Mutations in a nanobody modelled against a TfoX N-terminal domain-containing protein

The target was a TfoX N-terminal domain-containing protein from Alphaproteobacteria.

Target sequence: MAQPWLNELSELVEGLTGSGVDREKITCKHFFSGAAAYVGGQIFMSLSPAGLALKLPEVDCVTLMADGGKPLKYFAKSPVKKGYVVLPDKVGKDNEQLHGWISRSLGHVDQTITNAKEIS

Starting nanobody, numbered sequentially along the chain: EVQLVESGGGLVQAGGSLRLSCAASGSIEDISHVGWYRQAPGKQRVVVASIGIYDRLFYSNSVKGRFTISRDNAKNTVYLQMNSLKPEDTAVYYCWLAFRDGKEYWGQGTQVTVSS

This is the structural model for those sequences.
Amino acid sequence: MAQPWLNELSELVEGLTGSGVDREKITCKHFFSGAAAYVGGQIFMSLSPAGLALKLPEVDCVTLMADGGKPLKYFAKSPVKKGYVVLPDKVGKDNEQLHGWISRSLGHVDQTITNAKEIS
Amino acid sequence: EVQLVESGGGLVQAGGSLRLSCAASGSIEDISHVGWYRQAPGKQRVVVASIGIYDRLFYSNSVKGRFTISRDNAKNTVYLQMNSLKPEDTAVYYCWLAFRDGKEYWGQGTQVTVSS
């Protein structure tokens, strides 16, 4: 069974070039029934049948859920994945908003890794 | 359960055109992807074109500029317009749908044969 998830996610990441994002920090891999993007070995974004989901601070997840976003479940009977939100369709269809939220997620996860490294 | 009925395949001379259609038995508005795959004799089934999340389009390099995928949600139908056909395009073409719950459906395939 051929799934274009990884190709689509990789193209999305490549499209971030004009946004000041360092693409060389990002790795895209197959993940469950879709694909995920990693920074420093940590997932910040996934694309699957559930939609495009971003790892974000709780306040941003709440904001996006109030605007039509959804909690992330990788499968119908799985627990909600904390710290993630599936983007509202209207946000994802707006390229400027889409790229802005992706950059915010990347920065969030990258900063979390940097802070943990400095503390230990 | 969703059934897919493909049509529009056939025999065509090189340089010609065909339009494939794939009618779904139910709504296609809540899908994650729709697409067309093809399988040439002795080869693996590979993606030709798809419409994915947020209506983003994908085309394989071998068909870019020649093929156009589209859909009509009111008719629950997906199309593949194939122009400037080459003998290398000869294959069985399959319609494919993937729903947001992870369920996938395939058509039975339609033969496209391009003679030189």

Every statement about binding rests on computed assessments of interfaces in predicted structures, with neither structures nor outcomes measured.

In the first trial, binder tyrosine 54 in CDR2 was mutated to arginine, and predicted affinity decreased. An aromatic ring gave way to a flexible, positively charged chain, but neither version could be placed reliably on the target, so contacts could not explain the loss.

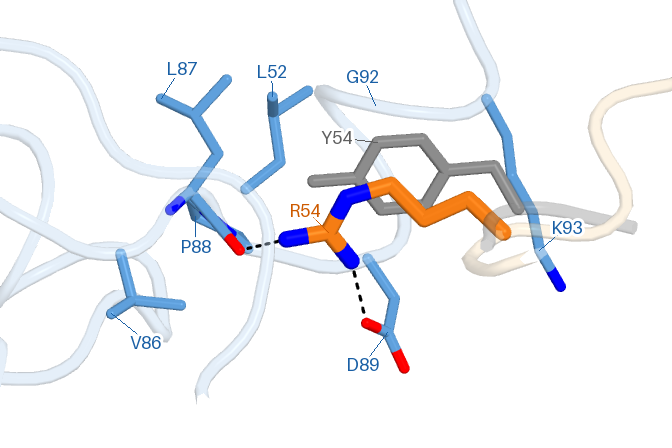
Tyrosine 54 to arginine near target Leu52, Asp89 and Lys93, with the old side chain gray, the new one orange and target residues blue. Here and below, any dashes link polar atoms that lie close in one sampled model; some don't hold up in repeat predictions, and the text doesn't count them.

Mutating the same tyrosine 54 to methionine was disfavored by the calculation. The binding mode remained uncertain, and a flexible hydrophobic chain did not substitute for the ring.

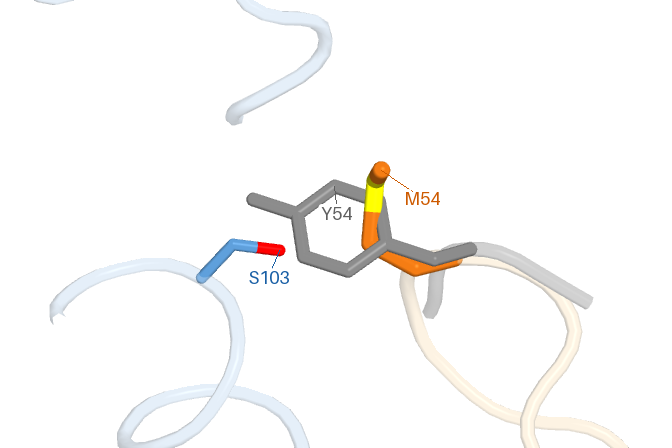
Tyrosine 54 to methionine, with target Ser103 and the old binder overlaid on the new pose.

With tyrosine 54 changed to aspartate, predicted affinity fell. This short acidic side chain also left the nanobody without a dependable orientation, and tyrosine stayed.

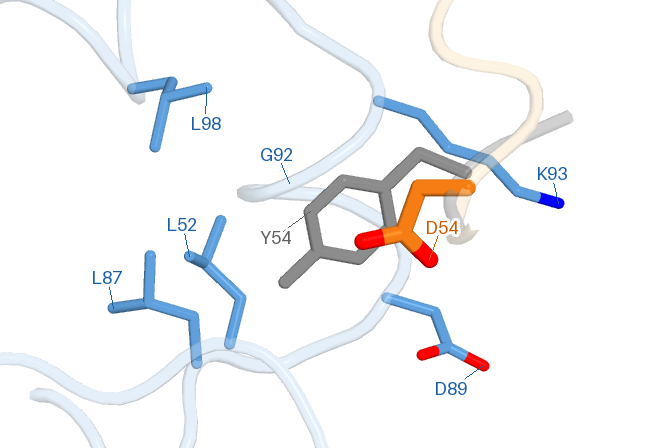
Tyrosine 54 to aspartate, with target Leu52, Asp89 and Lys93.

In CDR3, glutamate 104 to proline left predicted affinity about the same. Proline removed a charge and restricted the backbone, but made no consistent contact with the target and was not kept.

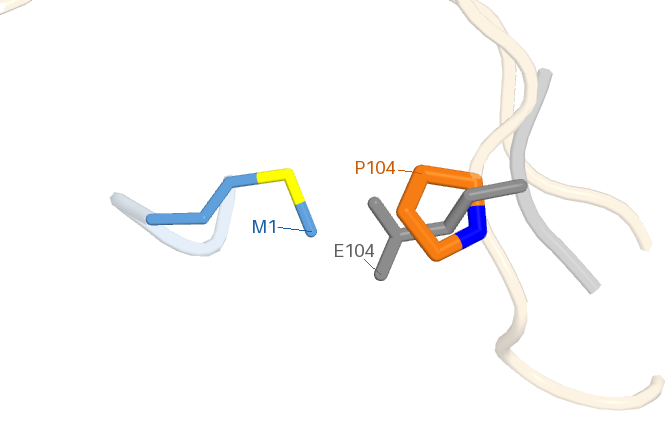
Glutamate 104 to proline, with target Met1 and the old binder overlaid on the new pose.

Isoleucine 53 to lysine, in CDR2, lowered predicted affinity. The position may prefer a hydrophobic side chain to a charged one, although neither complex was defined well enough to show why.

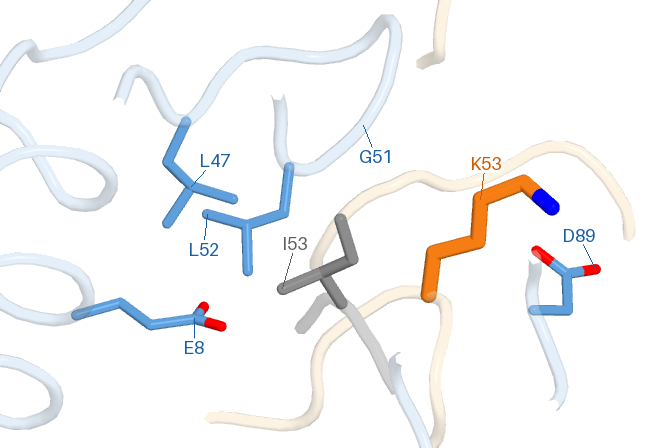
Isoleucine 53 to lysine, with target Glu8, Leu47 and Leu52.

Changing arginine 100 to threonine in CDR3 made little difference to the calculation. Placement was uncertain with either the long cationic chain or the small polar one, and the starting design remained the parent sequence.

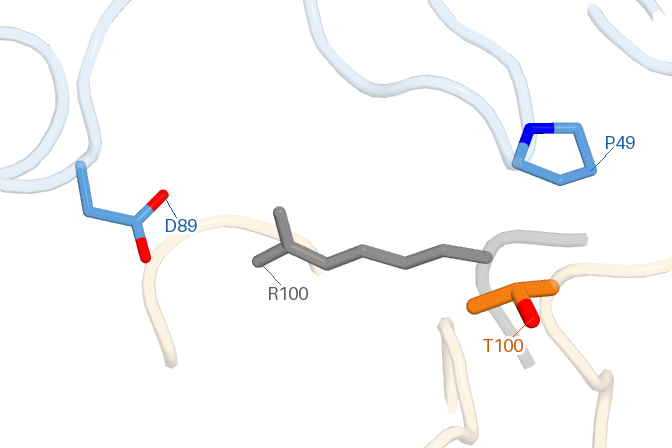
Arginine 100 to threonine, with target Pro49 and Asp89.

After mutation of glycine 102 to aspartate, also in CDR3, predicted affinity was essentially unchanged. The added carboxylate did not resolve how the nanobody docked, and glycine was retained.

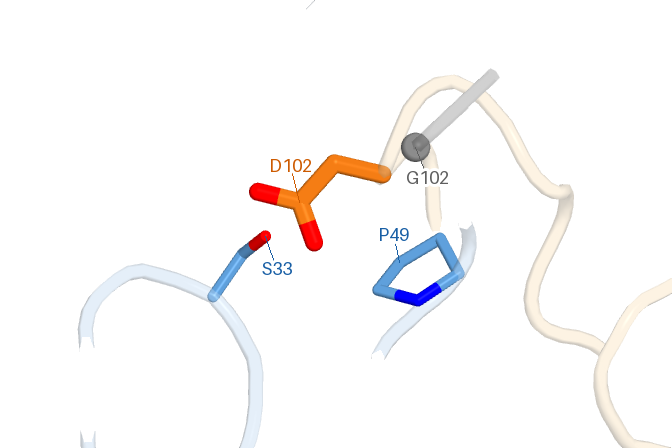
Glycine 102 to aspartate, with target Ser33 and Pro49.

Serine 32 to alanine, in CDR1, increased predicted affinity. The previously uncertain complex now took a defined arrangement, in which Ala32 only grazed target Trp5. Losing a hydroxyl may have suited this nonpolar neighbor, though so light a contact hardly explained the gain. The mutation entered the parent sequence.

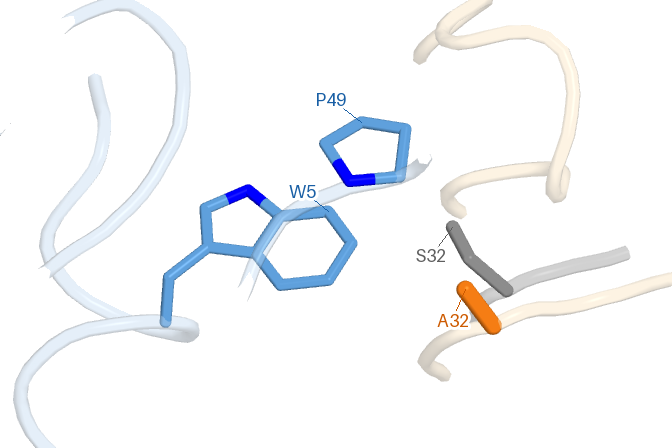
Serine 32 to alanine, with target Trp5 and Pro49.

When phenylalanine 58 in CDR2 was mutated to tryptophan, predicted affinity rose. Phenylalanine had rested against target Glu11, whereas the larger indole reached both Glu11 and Asn7, one helical turn apart. Binder His33 also gained packing against target Pro4. Broader coverage of this helix probably helped, and Trp58 was carried forward.

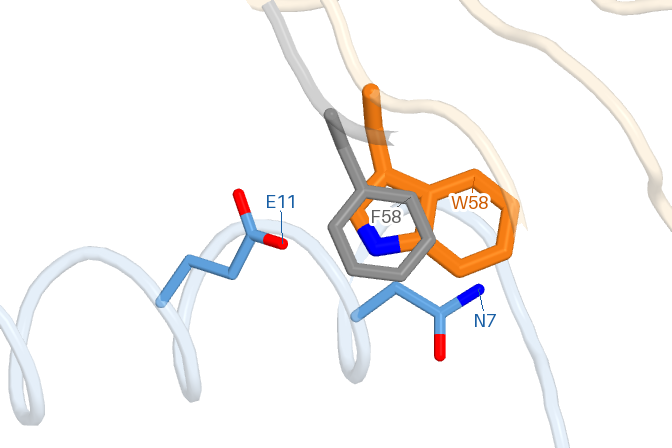
Phenylalanine 58 to tryptophan, with target Asn7 and Glu11.

Tyrosine 54 to phenylalanine was roughly neutral in the calculation. Tyrosine had lain against target Leu52, Asp89, Gly92 and Lys93; phenylalanine kept these and added Leu87. Binder Asp55 gained a salt bridge to target Lys93, while binder Ile53 lost contact with target Leu52. The hydroxyl appeared dispensable, but the mutation was not adopted.

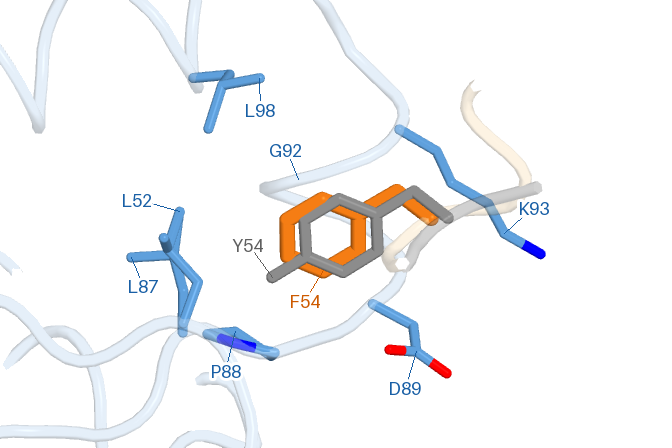
Tyrosine 54 to phenylalanine, with target Leu52, Leu87, Asp89 and Lys93.

Arginine 100 to isoleucine decreased predicted affinity. Arginine had brushed target Pro49 and Ala50, and the branched hydrophobic replacement brushed only Pro49. These marginal contacts did not account for the loss, particularly as threonine had been tolerated in the starting design.

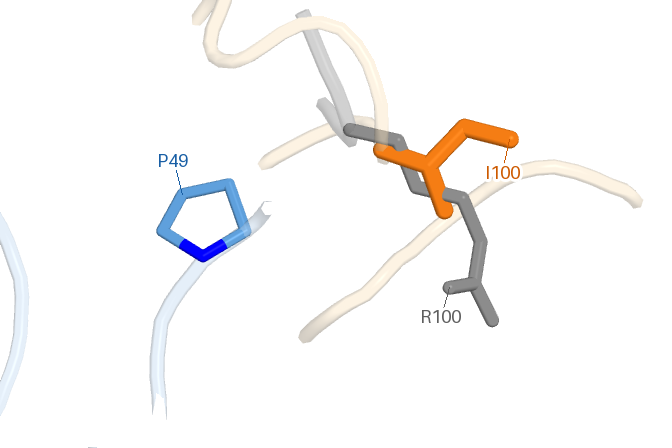
Arginine 100 to isoleucine, with target Pro49.

On mutation of tyrosine 54 to isoleucine, predicted affinity held about level. Ile54 kept target Leu52 and Gly92, gave up Asp89 and Lys93, and met Glu8 through packing and a backbone hydrogen bond. Binder Ile53 traded target Gly51 and Leu52 for Trp5, binder His33 hydrogen-bonded to the backbone of target Pro4, and binder Asp55 came against target Lys93. Gains and losses apparently balanced, and the parent sequence stood.

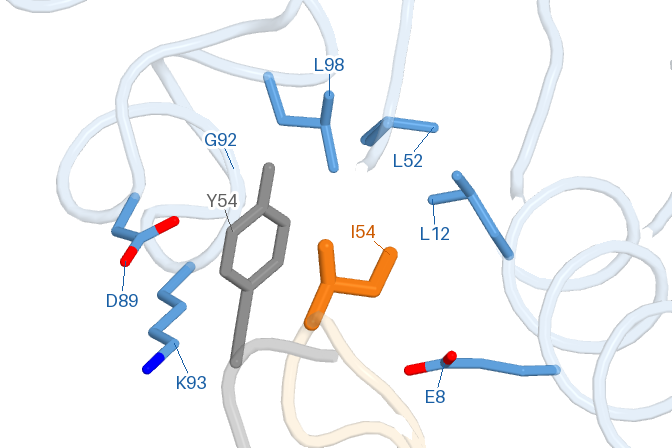
Tyrosine 54 to isoleucine, with target Glu8, Leu52 and Gly92.

Tyrosine 54 to glycine caused a large fall in predicted affinity. The ring that had contacted target Leu52, Asp89, Gly92 and Lys93 was gone, and the nanobody could no longer be positioned reliably. This suggested an anchoring role for the side chain, although added loop flexibility may have contributed.

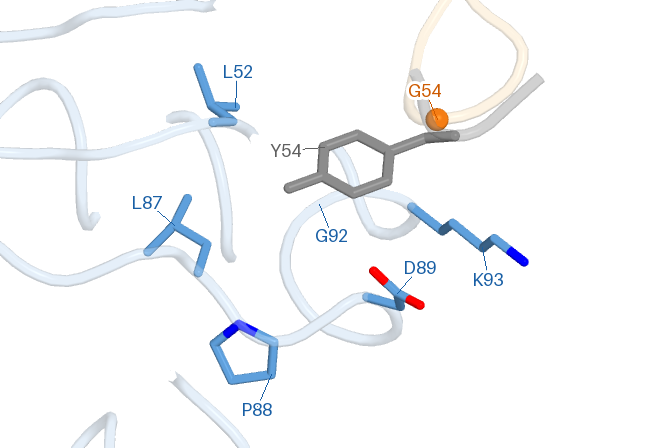
Tyrosine 54 to glycine, with target Leu52, Asp89, Gly92 and Lys93.

Tryptophan 58 to histidine was disfavored by the calculation. The smaller ring stayed against target Glu11 and hydrogen-bonded to it, but contacted Glu8 in place of Asn7. A broad aromatic surface seemed to be worth more here than an added polar bond.

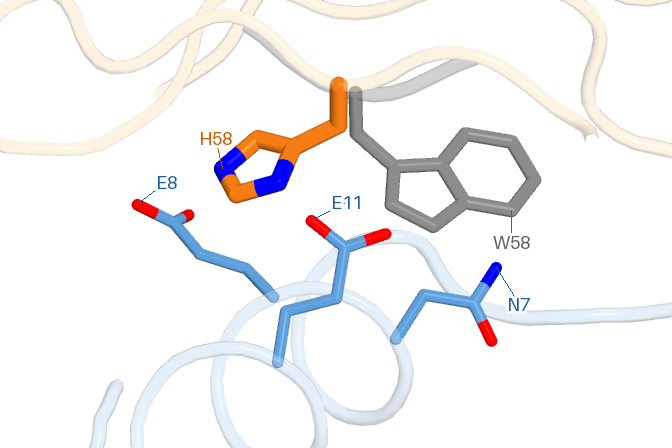
Tryptophan 58 to histidine, with target Asn7, Glu8 and Glu11.

With glycine 102 mutated to leucine, predicted affinity decreased. Glycine had scarcely reached target Pro49, whereas leucine packed against Pro49 and Phe75, and binder Arg56 gained contact with target Glu8. The added contacts did not explain the result, and showed that more packing need not improve a prediction.

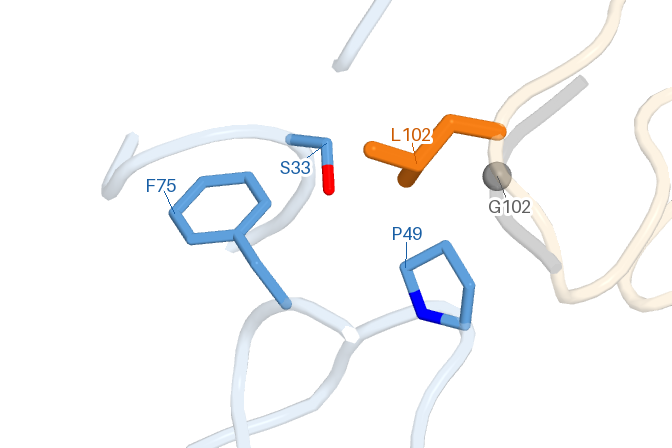
Glycine 102 to leucine, with target Ser33, Pro49 and Phe75.

Tyrosine 54 to tryptophan was favored by the calculation. The indole preserved contacts with target Leu52, Asp89, Gly92 and Lys93, extended to Leu87 and Leu98, and Trp54 formed a hydrogen bond to Asp89. A large, rigid ring bearing a donor plausibly suited this leucine-lined site with its acidic edge. Trp54 joined the parent sequence.

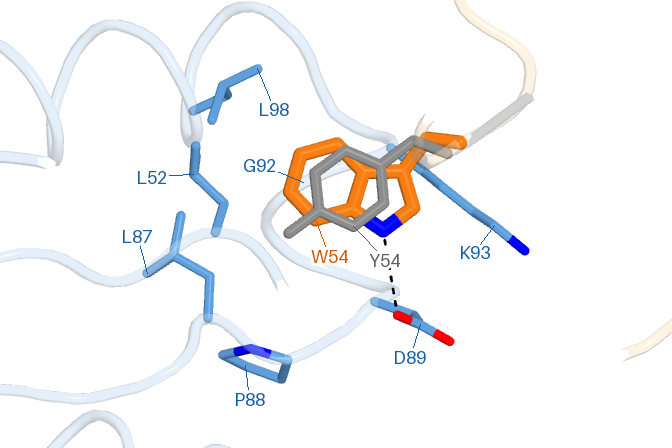
Tyrosine 54 to tryptophan, with target Leu52, Leu87, Asp89 and Leu98.

After arginine 56 in CDR2 was changed to valine, predicted affinity fell. Arginine had lain against target Leu12 and hydrogen-bonded to Asn95, while the short valine met only Glu8. Binder Ile53 also lost target Leu47. New packing of binder Ala98 on target Trp5 and a salt bridge from binder Arg100 to target Asp89 apparently did not compensate, and arginine was retained.

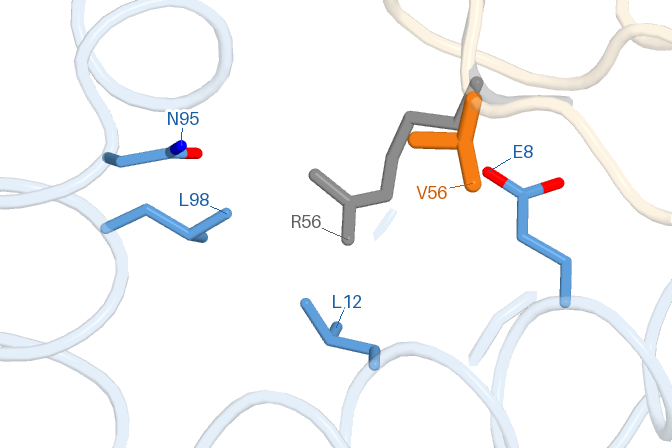
Arginine 56 to valine, with target Glu8, Leu12 and Asn95.

Histidine 33 to lysine, in CDR1, raised predicted affinity and was kept. Lysine maintained the packing against target Pro4 and Trp5 and replaced a hydrogen bond to Glu8 with a salt bridge. Its full positive charge probably complemented the carboxylate better than a mostly neutral imidazole had. Binder Ala32 also settled against target Pro49, while binder Arg56 lost its packing with target Leu12.

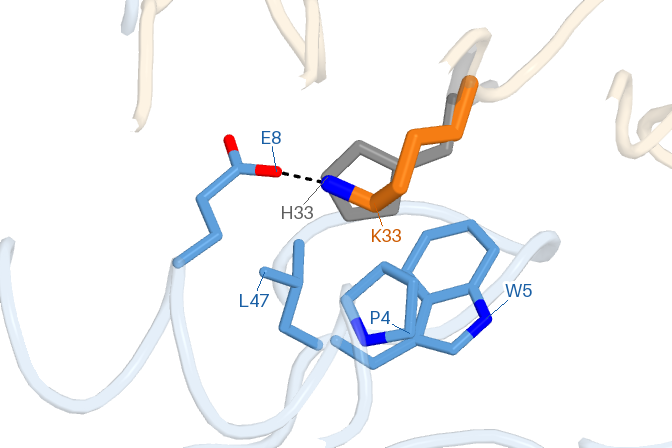
Histidine 33 to lysine, with target Pro4, Trp5 and Glu8.

The best design combined serine 32 to alanine, histidine 33 to lysine, tyrosine 54 to tryptophan and phenylalanine 58 to tryptophan. Its predicted affinity was far above that of the starting nanobody, and its interface was modelled with confidence.

Final sequence: EVQLVESGGGLVQAGGSLRLSCAASGSIEDIAKVGWYRQAPGKQRVVVASIGIWDRLWYSNSVKGRFTISRDNAKNTVYLQMNSLKPEDTAVYYCWLAFRDGKEYWGQGTQVTVSS

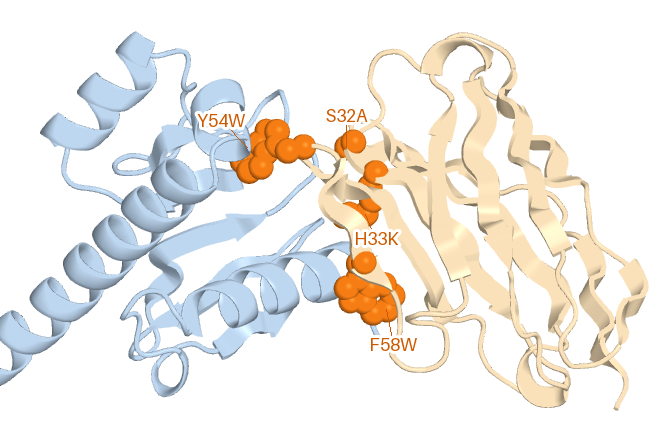
The final complex, with the target pale blue, the binder pale orange and the side chains that differ from the start as orange spheres.

Overall, the predictions favored a binder that used CDR1 and CDR2 to cover the target's N-terminal helix and the neighboring leucine-rich site. Along the helix, they preferred a small nonpolar Ala32 against target Trp5 and nearby Pro49, a cationic Lys33 paired with target Glu8, and a broad Trp58 across target Asn7 and Glu11. Binder framework residues Tyr37 and Val47, with Trp96 of CDR3, packed around target Pro4, though their importance was untested. At the leucine-rich site, the predictions favored hydrophobic Ile53, which contacted target Leu47, Gly51 and Leu52 and made a backbone hydrogen bond to Glu8, and a large aromatic Trp54 reaching target Leu87, Asp89 and Leu98.

The calculations argued most strongly against removing the side chain at binder position 54. They also disfavored valine at 56, histidine at 58, isoleucine at 100 and leucine at 102, as well as lysine at 53 and arginine, aspartate or methionine at 54, although this last group was tried only while the binding mode was uncertain.